Mutating a nanobody against a DUF3253 protein

The starting design is a 122-residue nanobody modelled against a DUF3253 domain-containing protein from Hyphomicrobiales, where it sits mostly on loops. Every structure and binding outcome here comes from computation, not measurement.

Target sequence: MTRSTDSILEAIRRLVAERGPGKTICPTEAAKASAKADGLEGDAWQGRIKAVRAAAVGLARAGEVAIYRKGKPVDPDDFKGVYRIGLPAEDTIDPSSRPEPQAESRDRDPDEAP

Starting nanobody: AVQLQASGGGFVQPGGSLRLSCAASGFTKLTGFMNWFRQAPGKEREFVSEINLEFGRTYYADSVKGRFTISRDNSKNTVYLQMNSLRAEDTATYYCAKLRGYLRPGEREYYWGQGTQVTVSS

The two are predicted to dock like this:
Amino acid sequence: MTRSTDSILEAIRRLVAERGPGKTICPTEAAKASAKADGLEGDAWQGRIKAVRAAAVGLARAGEVAIYRKGKPVDPDDFKGVYRIGLPAEDTIDPSSRPEPQAESRDRDPDEAP
Amino acid sequence: AVQLQASGGGFVQPGGSLRLSCAASGFTKLTGFMNWFRQAPGKEREFVSEINLEFGRTYYADSVKGRFTISRDNSKNTVYLQMNSLRAEDTATYYCAKLRGYLRPGEREYYWGQGTQVTVSS
Repeated sequence: MTRSTDSILEAIRRLVAERGPGKTICPTEAAKASAKADGLEGDAWQGRIKAVRAAAVGLARAGEVAIYRKGKPVDPDDFKGVYRIGLPAEDTIDPSSRPEPQAESRDRDPDEAP
Repeated sequence: AVQLQASGGGFVQPGGSLRLSCAASGFTKLTGFMNWFRQAPGKEREFVSEINLEFGRTYYADSVKGRFTISRDNSKNTVYLQMNSLRAEDTATYYCAKLRGYLRPGEREYYWGQGTQVTVSS
């Protein structure tokens, strides 16, 4: 993973988290933030736009973010045109549910990635 | 309360087929990812398959590609694992899981179901 790839991933994660649920960032924000984090000035962010798209797709495939077009989430493996990046939609739990069942657990597997 | 109920396991000869089901309850809206994992005795749990409930996009471990198919019925909050051309090495307890979120970058948290046993033997 290159230095610019690392800073791009970090910029997307940070900006999406700061923006919060129900809101999105544009790819330009992530490109500019990553370029600034790497000490680049002026229009250097423009060269990062393709890498931002690739990083956003990777994060969306992993379920860390979602890709949005016209306010709606789209398949990260099949979209074109103008897009935004945001937090994924959350599950809604039945508020009348009994206490959580014993079957629920957190199980971290270091080799769990798809 | 969230529950993931896995079923459909059993005994089958090599080359045979089984279909597993995982019904999710306790959700008024279920989205994101659901997974199948498996664990053979004395081994660590390993990834088998994943589906994006919103778009239907699927992913597979290399060891099962071409033999296993994950699918969904969103109207029933249920995912399935069709297992064809079964081999002895597919013998394991199969678990379904629902991606809950990330504890840290790259570090997933799941709701887990009870396992269902699949035994492939002559």

Numbering runs sequentially along each chain and follows no antibody scheme. The binder's CDR1 lies along target residues Ala89 to Asp94, pairing backbones with Thr92 and Asp94, while its Phe33 rests on target Arg61, Ala62 and Gly63 at the end of a helix. In CDR2, Phe55 covers target Pro73 to Pro76, and Arg57 forms salt bridges with target Asp75 and Asp77. CDR3 reaches target Arg13, Ala62 to Glu64, and Asp91. Each variant is compared with its parent, the best design so far.

Hypothetically, would L103I make this nanobody worse or better at binding the target? Better, by prediction. Neither leucine nor isoleucine holds a steady target contact at this CDR3 position, so the contacts do not explain the gain. Isoleucine branches closer to the backbone and may favor a useful loop shape. L103I is carried forward.

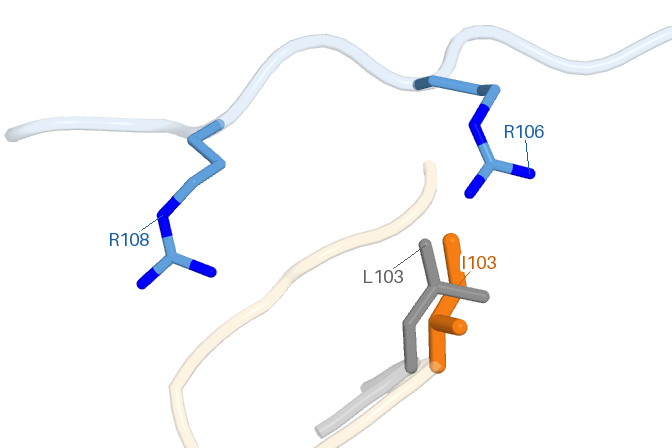
L103I near target Arg106 and Arg108, with the old side chain in gray, the new one in orange and target residues in blue. In every panel, a dashed line is a polar contact in that particular model; the text goes by what most predictions agree on, which may be fewer bonds.

Would the N35G variant bind less well than the parent? Yes, it is predicted to. This CDR1 position has no lasting contact with the target before or after, but binder Phe33 and Tyr102 both lose their packing against target Ala62. Removing the side chain may take away internal support for the binding loops.

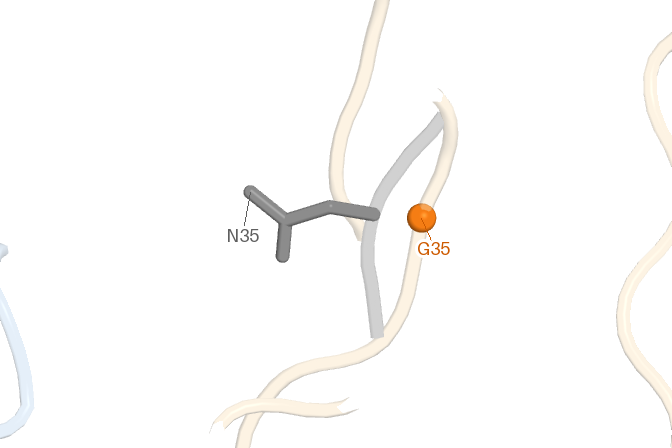
N35G with the old binder laid onto the new pose and no target residue close enough to draw.

What is the expected binding outcome of E109P? Probably much weaker binding. Glu109 in CDR3 lies near the like charge of target Glu104, and proline removes that pairing without making a contact of its own. The pose shifts: binder Gly101 gains a hydrogen bond to target Asp91, but binder Thr28 and Lys29 lose hydrogen bonds to the backbone of target Thr92. Proline's constrained backbone may cost more than relieving the repulsion returns.

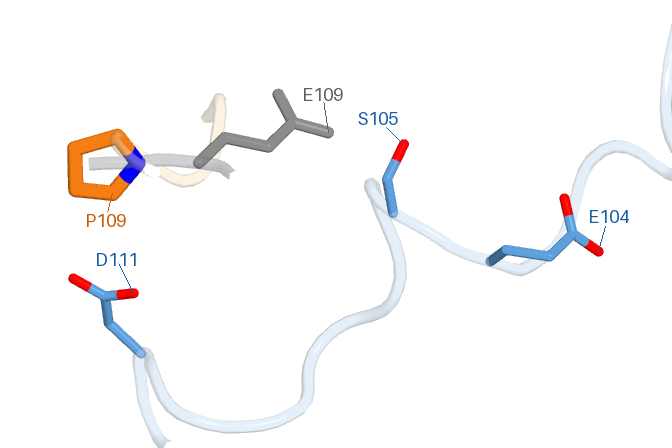
E109P with target Glu104, Ser105 and Asp111.

Would P105I weaken or strengthen predicted binding? It would weaken it greatly. Pro105 in CDR3 rests against target Arg13, on a helix, whereas isoleucine finds no steady partner. The binder shifts, its Glu54 leaving target Pro73 and its Tyr102 no longer packing against target Ala62 and Gly63. The proline ring plausibly sets the turn of the loop.

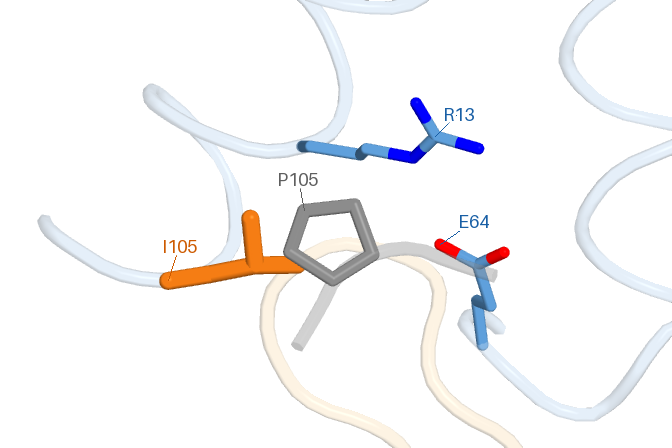
P105I with target Arg13 and Glu64.

Would the R100Y variant bind less well than the parent? Yes, far less well in the model. Arg100 in CDR3 hydrogen bonds to the backbone of target Ala103, and tyrosine makes no stable contact in its place. Binder Tyr102 also trades packing at target Ala62 for a hydrogen bond to the backbone of target Glu64. Arginine's reach and positive charge may suit this acidic part of the target.

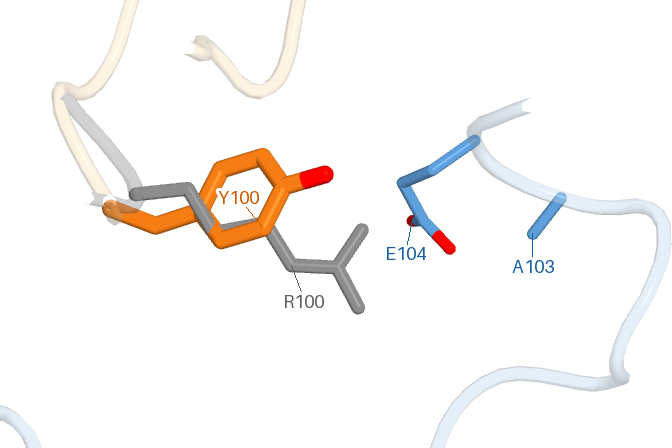
R100Y with target Ala103 and Glu104.

What is R100M expected to do to binding? Probably diminish it sharply. Methionine is long and flexible like arginine, but it cannot donate the hydrogen bond to target Ala103 and settles on nothing else. Binder Phe33 and Tyr102 lose their packing against target Ala62. Since both a ring and a flexible neutral chain fall short, the charged tip of arginine is probably what counts.

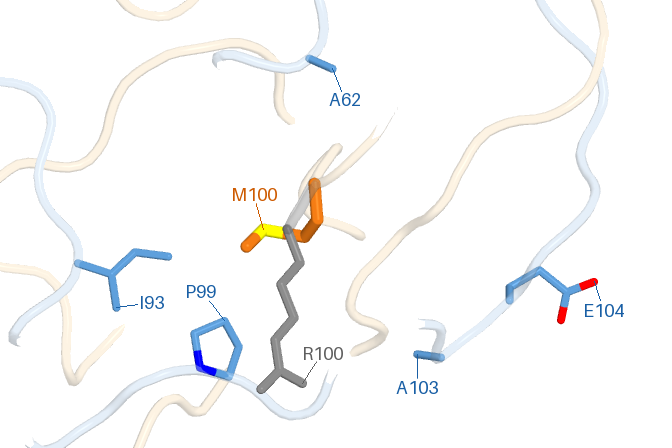
R100M with target Ala62, Ile93, Pro99, Ala103 and Glu104.

Hypothetically, would F33P make binding worse or better? Worse, as computed. In the parent, Phe33 of CDR1 lies against target Ala62 and Gly63, while proline only grazes Gly63. These small target residues leave a shallow surface that a flat ring can cover, and proline seems too short to do so.

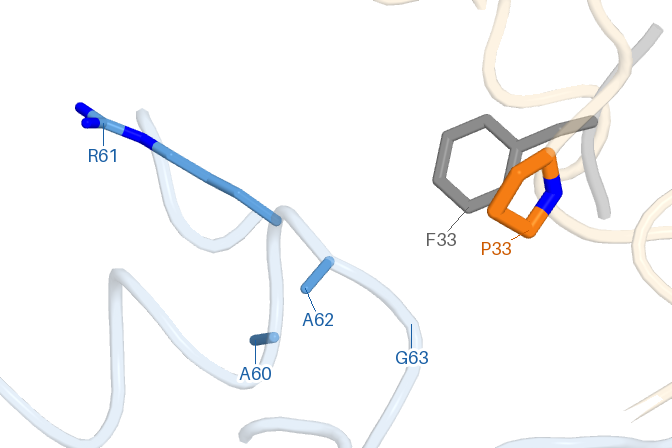
F33P with target Ala60, Arg61, Ala62 and Gly63.

Would the F33W variant bind less well than the parent? Yes, predicted binding is far weaker. The model cannot place this variant reliably, so nothing can be said about what replaces the phenylalanine's contacts with target Ala62 and Gly63. Tryptophan may be too bulky, which together with the proline result suggests a narrow tolerance for size and shape.

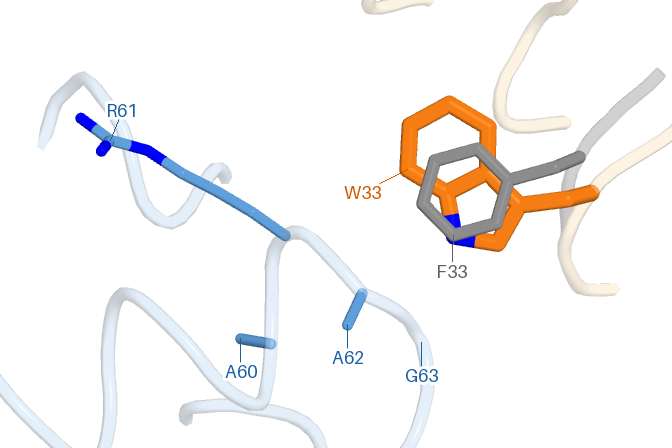
F33W with target Ala60, Arg61, Ala62 and Gly63.

What is the expected outcome of F55Y? Probably a large loss of binding. Tyrosine keeps this CDR2 position against target Val74, Asp75 and Pro76 but gives up Pro73. The pose moves, and binder Phe33 and Tyr102 stop packing against target Ala62. The only addition is a hydroxyl, so the site may lack either room or a polar partner at the ring's tip.

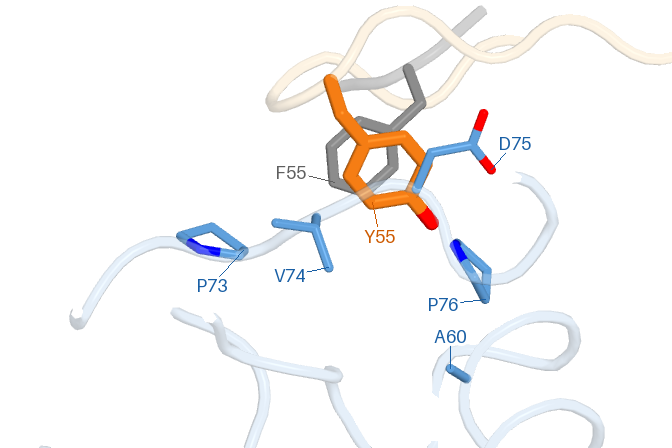
F55Y with target Ala60, Pro73, Val74, Asp75 and Pro76.

Would R108N make the nanobody a worse or a better binder? Far worse, according to the prediction. Arg108 in CDR3 hydrogen bonds to the backbone of target Ala62, at a helix end where exposed carbonyls generally welcome a positive group. Asparagine is shorter and neutral and may not reach, though the variant's pose is too uncertain to confirm this.

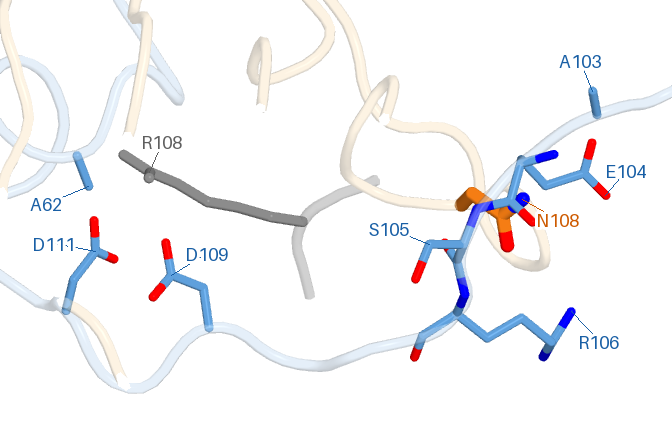
R108N laid onto the earlier design's pose, with target residues including Ala62, Glu104, Asp109 and Asp111.

Would the P105M variant bind less well than the parent? Yes, it is expected to bind much less well. Methionine keeps the contact with target Arg13, yet the binder shifts. Its Tyr102 loses the hydrogen bond to target Ala62 and picks up target Leu87, Pro88 and Glu90, while its Glu54 leaves target Pro73. Both replacements for Pro105 fare badly whether or not they touch Arg13, which points to loop shape as proline's contribution.

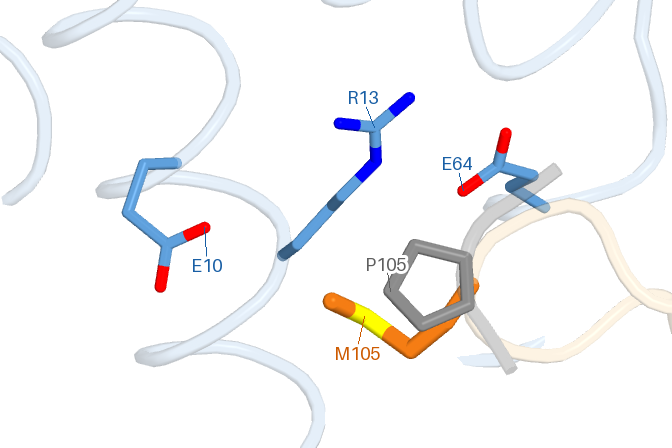
P105M with target Glu10, Arg13 and Glu64.

What binding outcome is expected from Y102N? Probably greatly diminished binding. Tyr102 in CDR3 lies across target Ala62, Gly63 and Glu64 and hydrogen bonds to the Ala62 backbone. Asparagine instead touches and hydrogen bonds to target Glu90 in a shifted pose, with binder Pro105 now meeting target Leu87. The new polar contact apparently cannot make up for the ring's coverage.

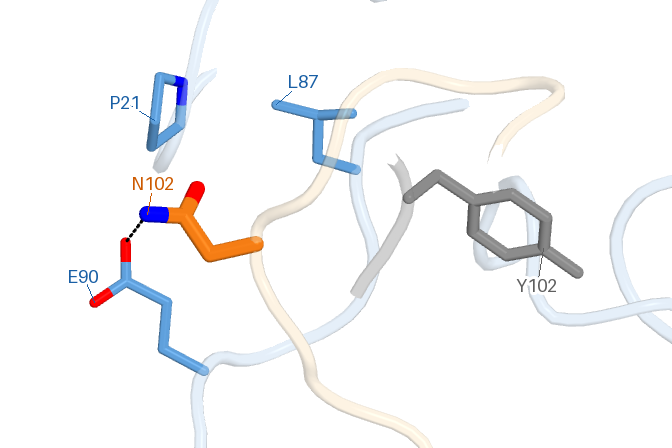
Y102N with the old binder laid onto the new pose, beside target Pro21, Leu87 and Glu90.

Hypothetically, would K29N hurt or help binding? It is predicted to hurt. This CDR1 position keeps its backbone hydrogen bond with target Thr92 but no longer packs against that residue, and binder Phe33 loses target Ala62. Lysine's long carbon chain probably provides a surface that asparagine lacks, and its charge may also suit the acidic loop.

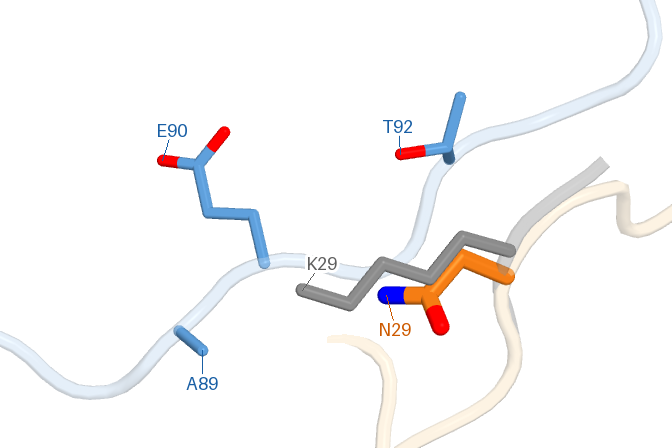
K29N with target Ala89, Glu90 and Thr92.

Would the Y102F variant bind less well than the parent? No, it is predicted to bind better. Phenylalanine stays on target Gly63 and Glu64 while giving up both the hydrogen bond and the packing at Ala62. Binder Phe33 also loses target Ala62, and binder Ala1 gains contact with target Glu100. Set beside Y102N, this suggests that the ring matters and the hydroxyl is dispensable. It also makes lost Ala62 packing an unlikely sole cause of the earlier setbacks. Y102F joins L103I in the parent.

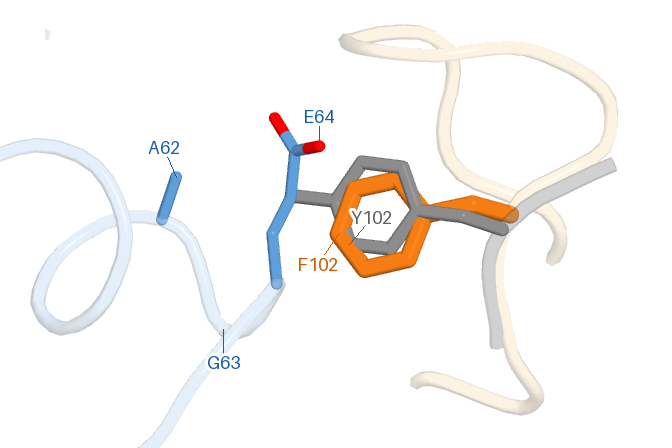
Y102F with target Ala62, Gly63 and Glu64.

What is the expected binding outcome of Y111W? Probably little change. Tyr111 in CDR3 only brushes target Ile93, and the larger tryptophan packs against it. However, the pose shifts and binder Ala1 loses target Glu100, so gains and losses may cancel. The parent keeps its tyrosine.

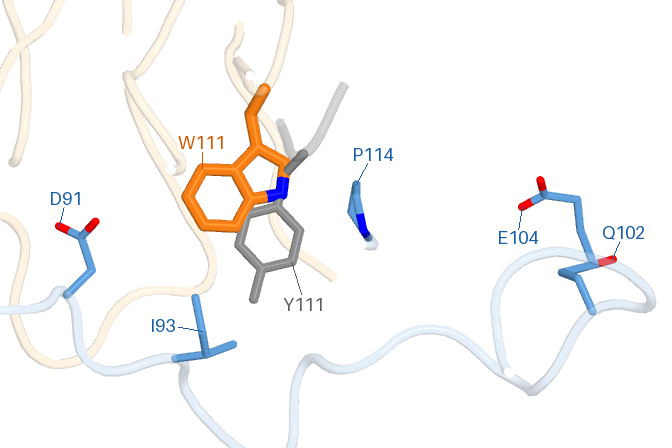
Y111W with target Asp91, Ile93, Gln102, Glu104 and Pro114.

Would Y59F make predicted binding worse or better? Neither, to any clear degree. Without its hydroxyl, this CDR2 residue loses the hydrogen bond to target Asp77 and only skims it, and binder Ala1 loses target Glu100. The bond seems to add little, perhaps because binder Arg57 already engages the same aspartate. The mutation is not kept.

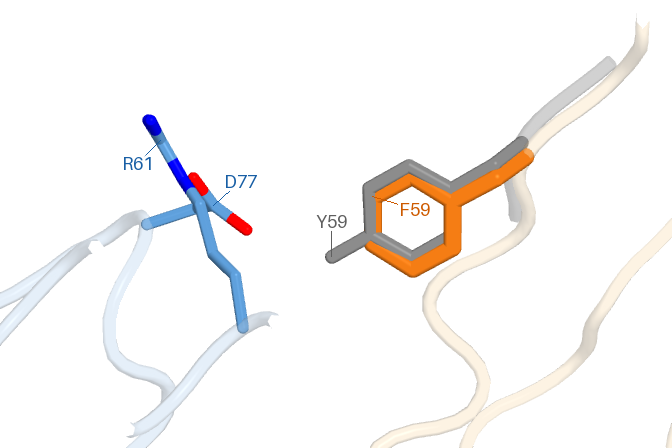
Y59F with target Arg61 and Asp77.

The best design overall is L103I/Y102F, predicted to bind far better than the start and with a confidently modelled interface. In this complex, binder Ile103 rests against target Arg106, and framework residues Phe47 and Trp112 meet target Asp111 and Glu104, respectively.

Final nanobody: AVQLQASGGGFVQPGGSLRLSCAASGFTKLTGFMNWFRQAPGKEREFVSEINLEFGRTYYADSVKGRFTISRDNSKNTVYLQMNSLRAEDTATYYCAKLRGFIRPGEREYYWGQGTQVTVSS

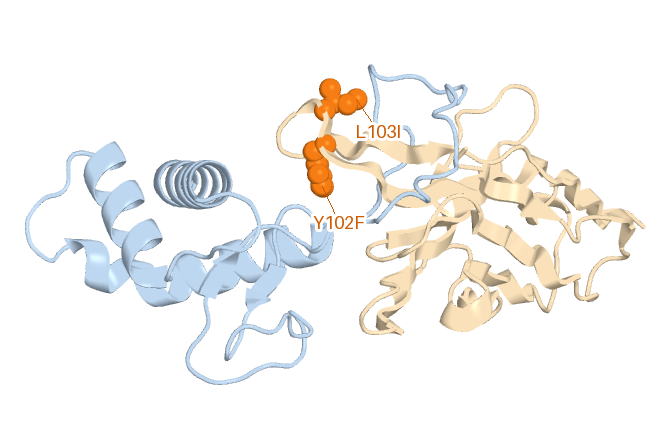
The final complex, with the target in pale blue, the binder in pale orange and the side chains changed by L103I/Y102F as orange spheres.

For this target, the predictions favor a binder whose CDR1 backbone pairs with target Thr92 and Asp94 and whose positive side chains meet the acidic loops: Arg57 at target Asp75 and Asp77, and Lys98 at target Asp91. These contacts persist from start to finish, although the two charged positions are untested by mutation. Among the binder positions tested, the predictions prefer phenylalanine at 33 and 102 around target Gly63, and at 55 over target Pro73 to Pro76. They also prefer arginine at 100 and 108, lysine at 29, isoleucine at 103 and proline at 105.

Binder position 59 tolerates phenylalanine and position 111 tolerates tryptophan, with no predicted gain. The predictions disfavor enlarging the rings at 33 and 55, removing those at 33 and 102, and swapping the long basic side chains at 29, 100 and 108 for neutral ones. They also disfavor mutations likely to disturb the binder's loop shape, such as glycine at 35, proline at 109 or the loss of proline at 105.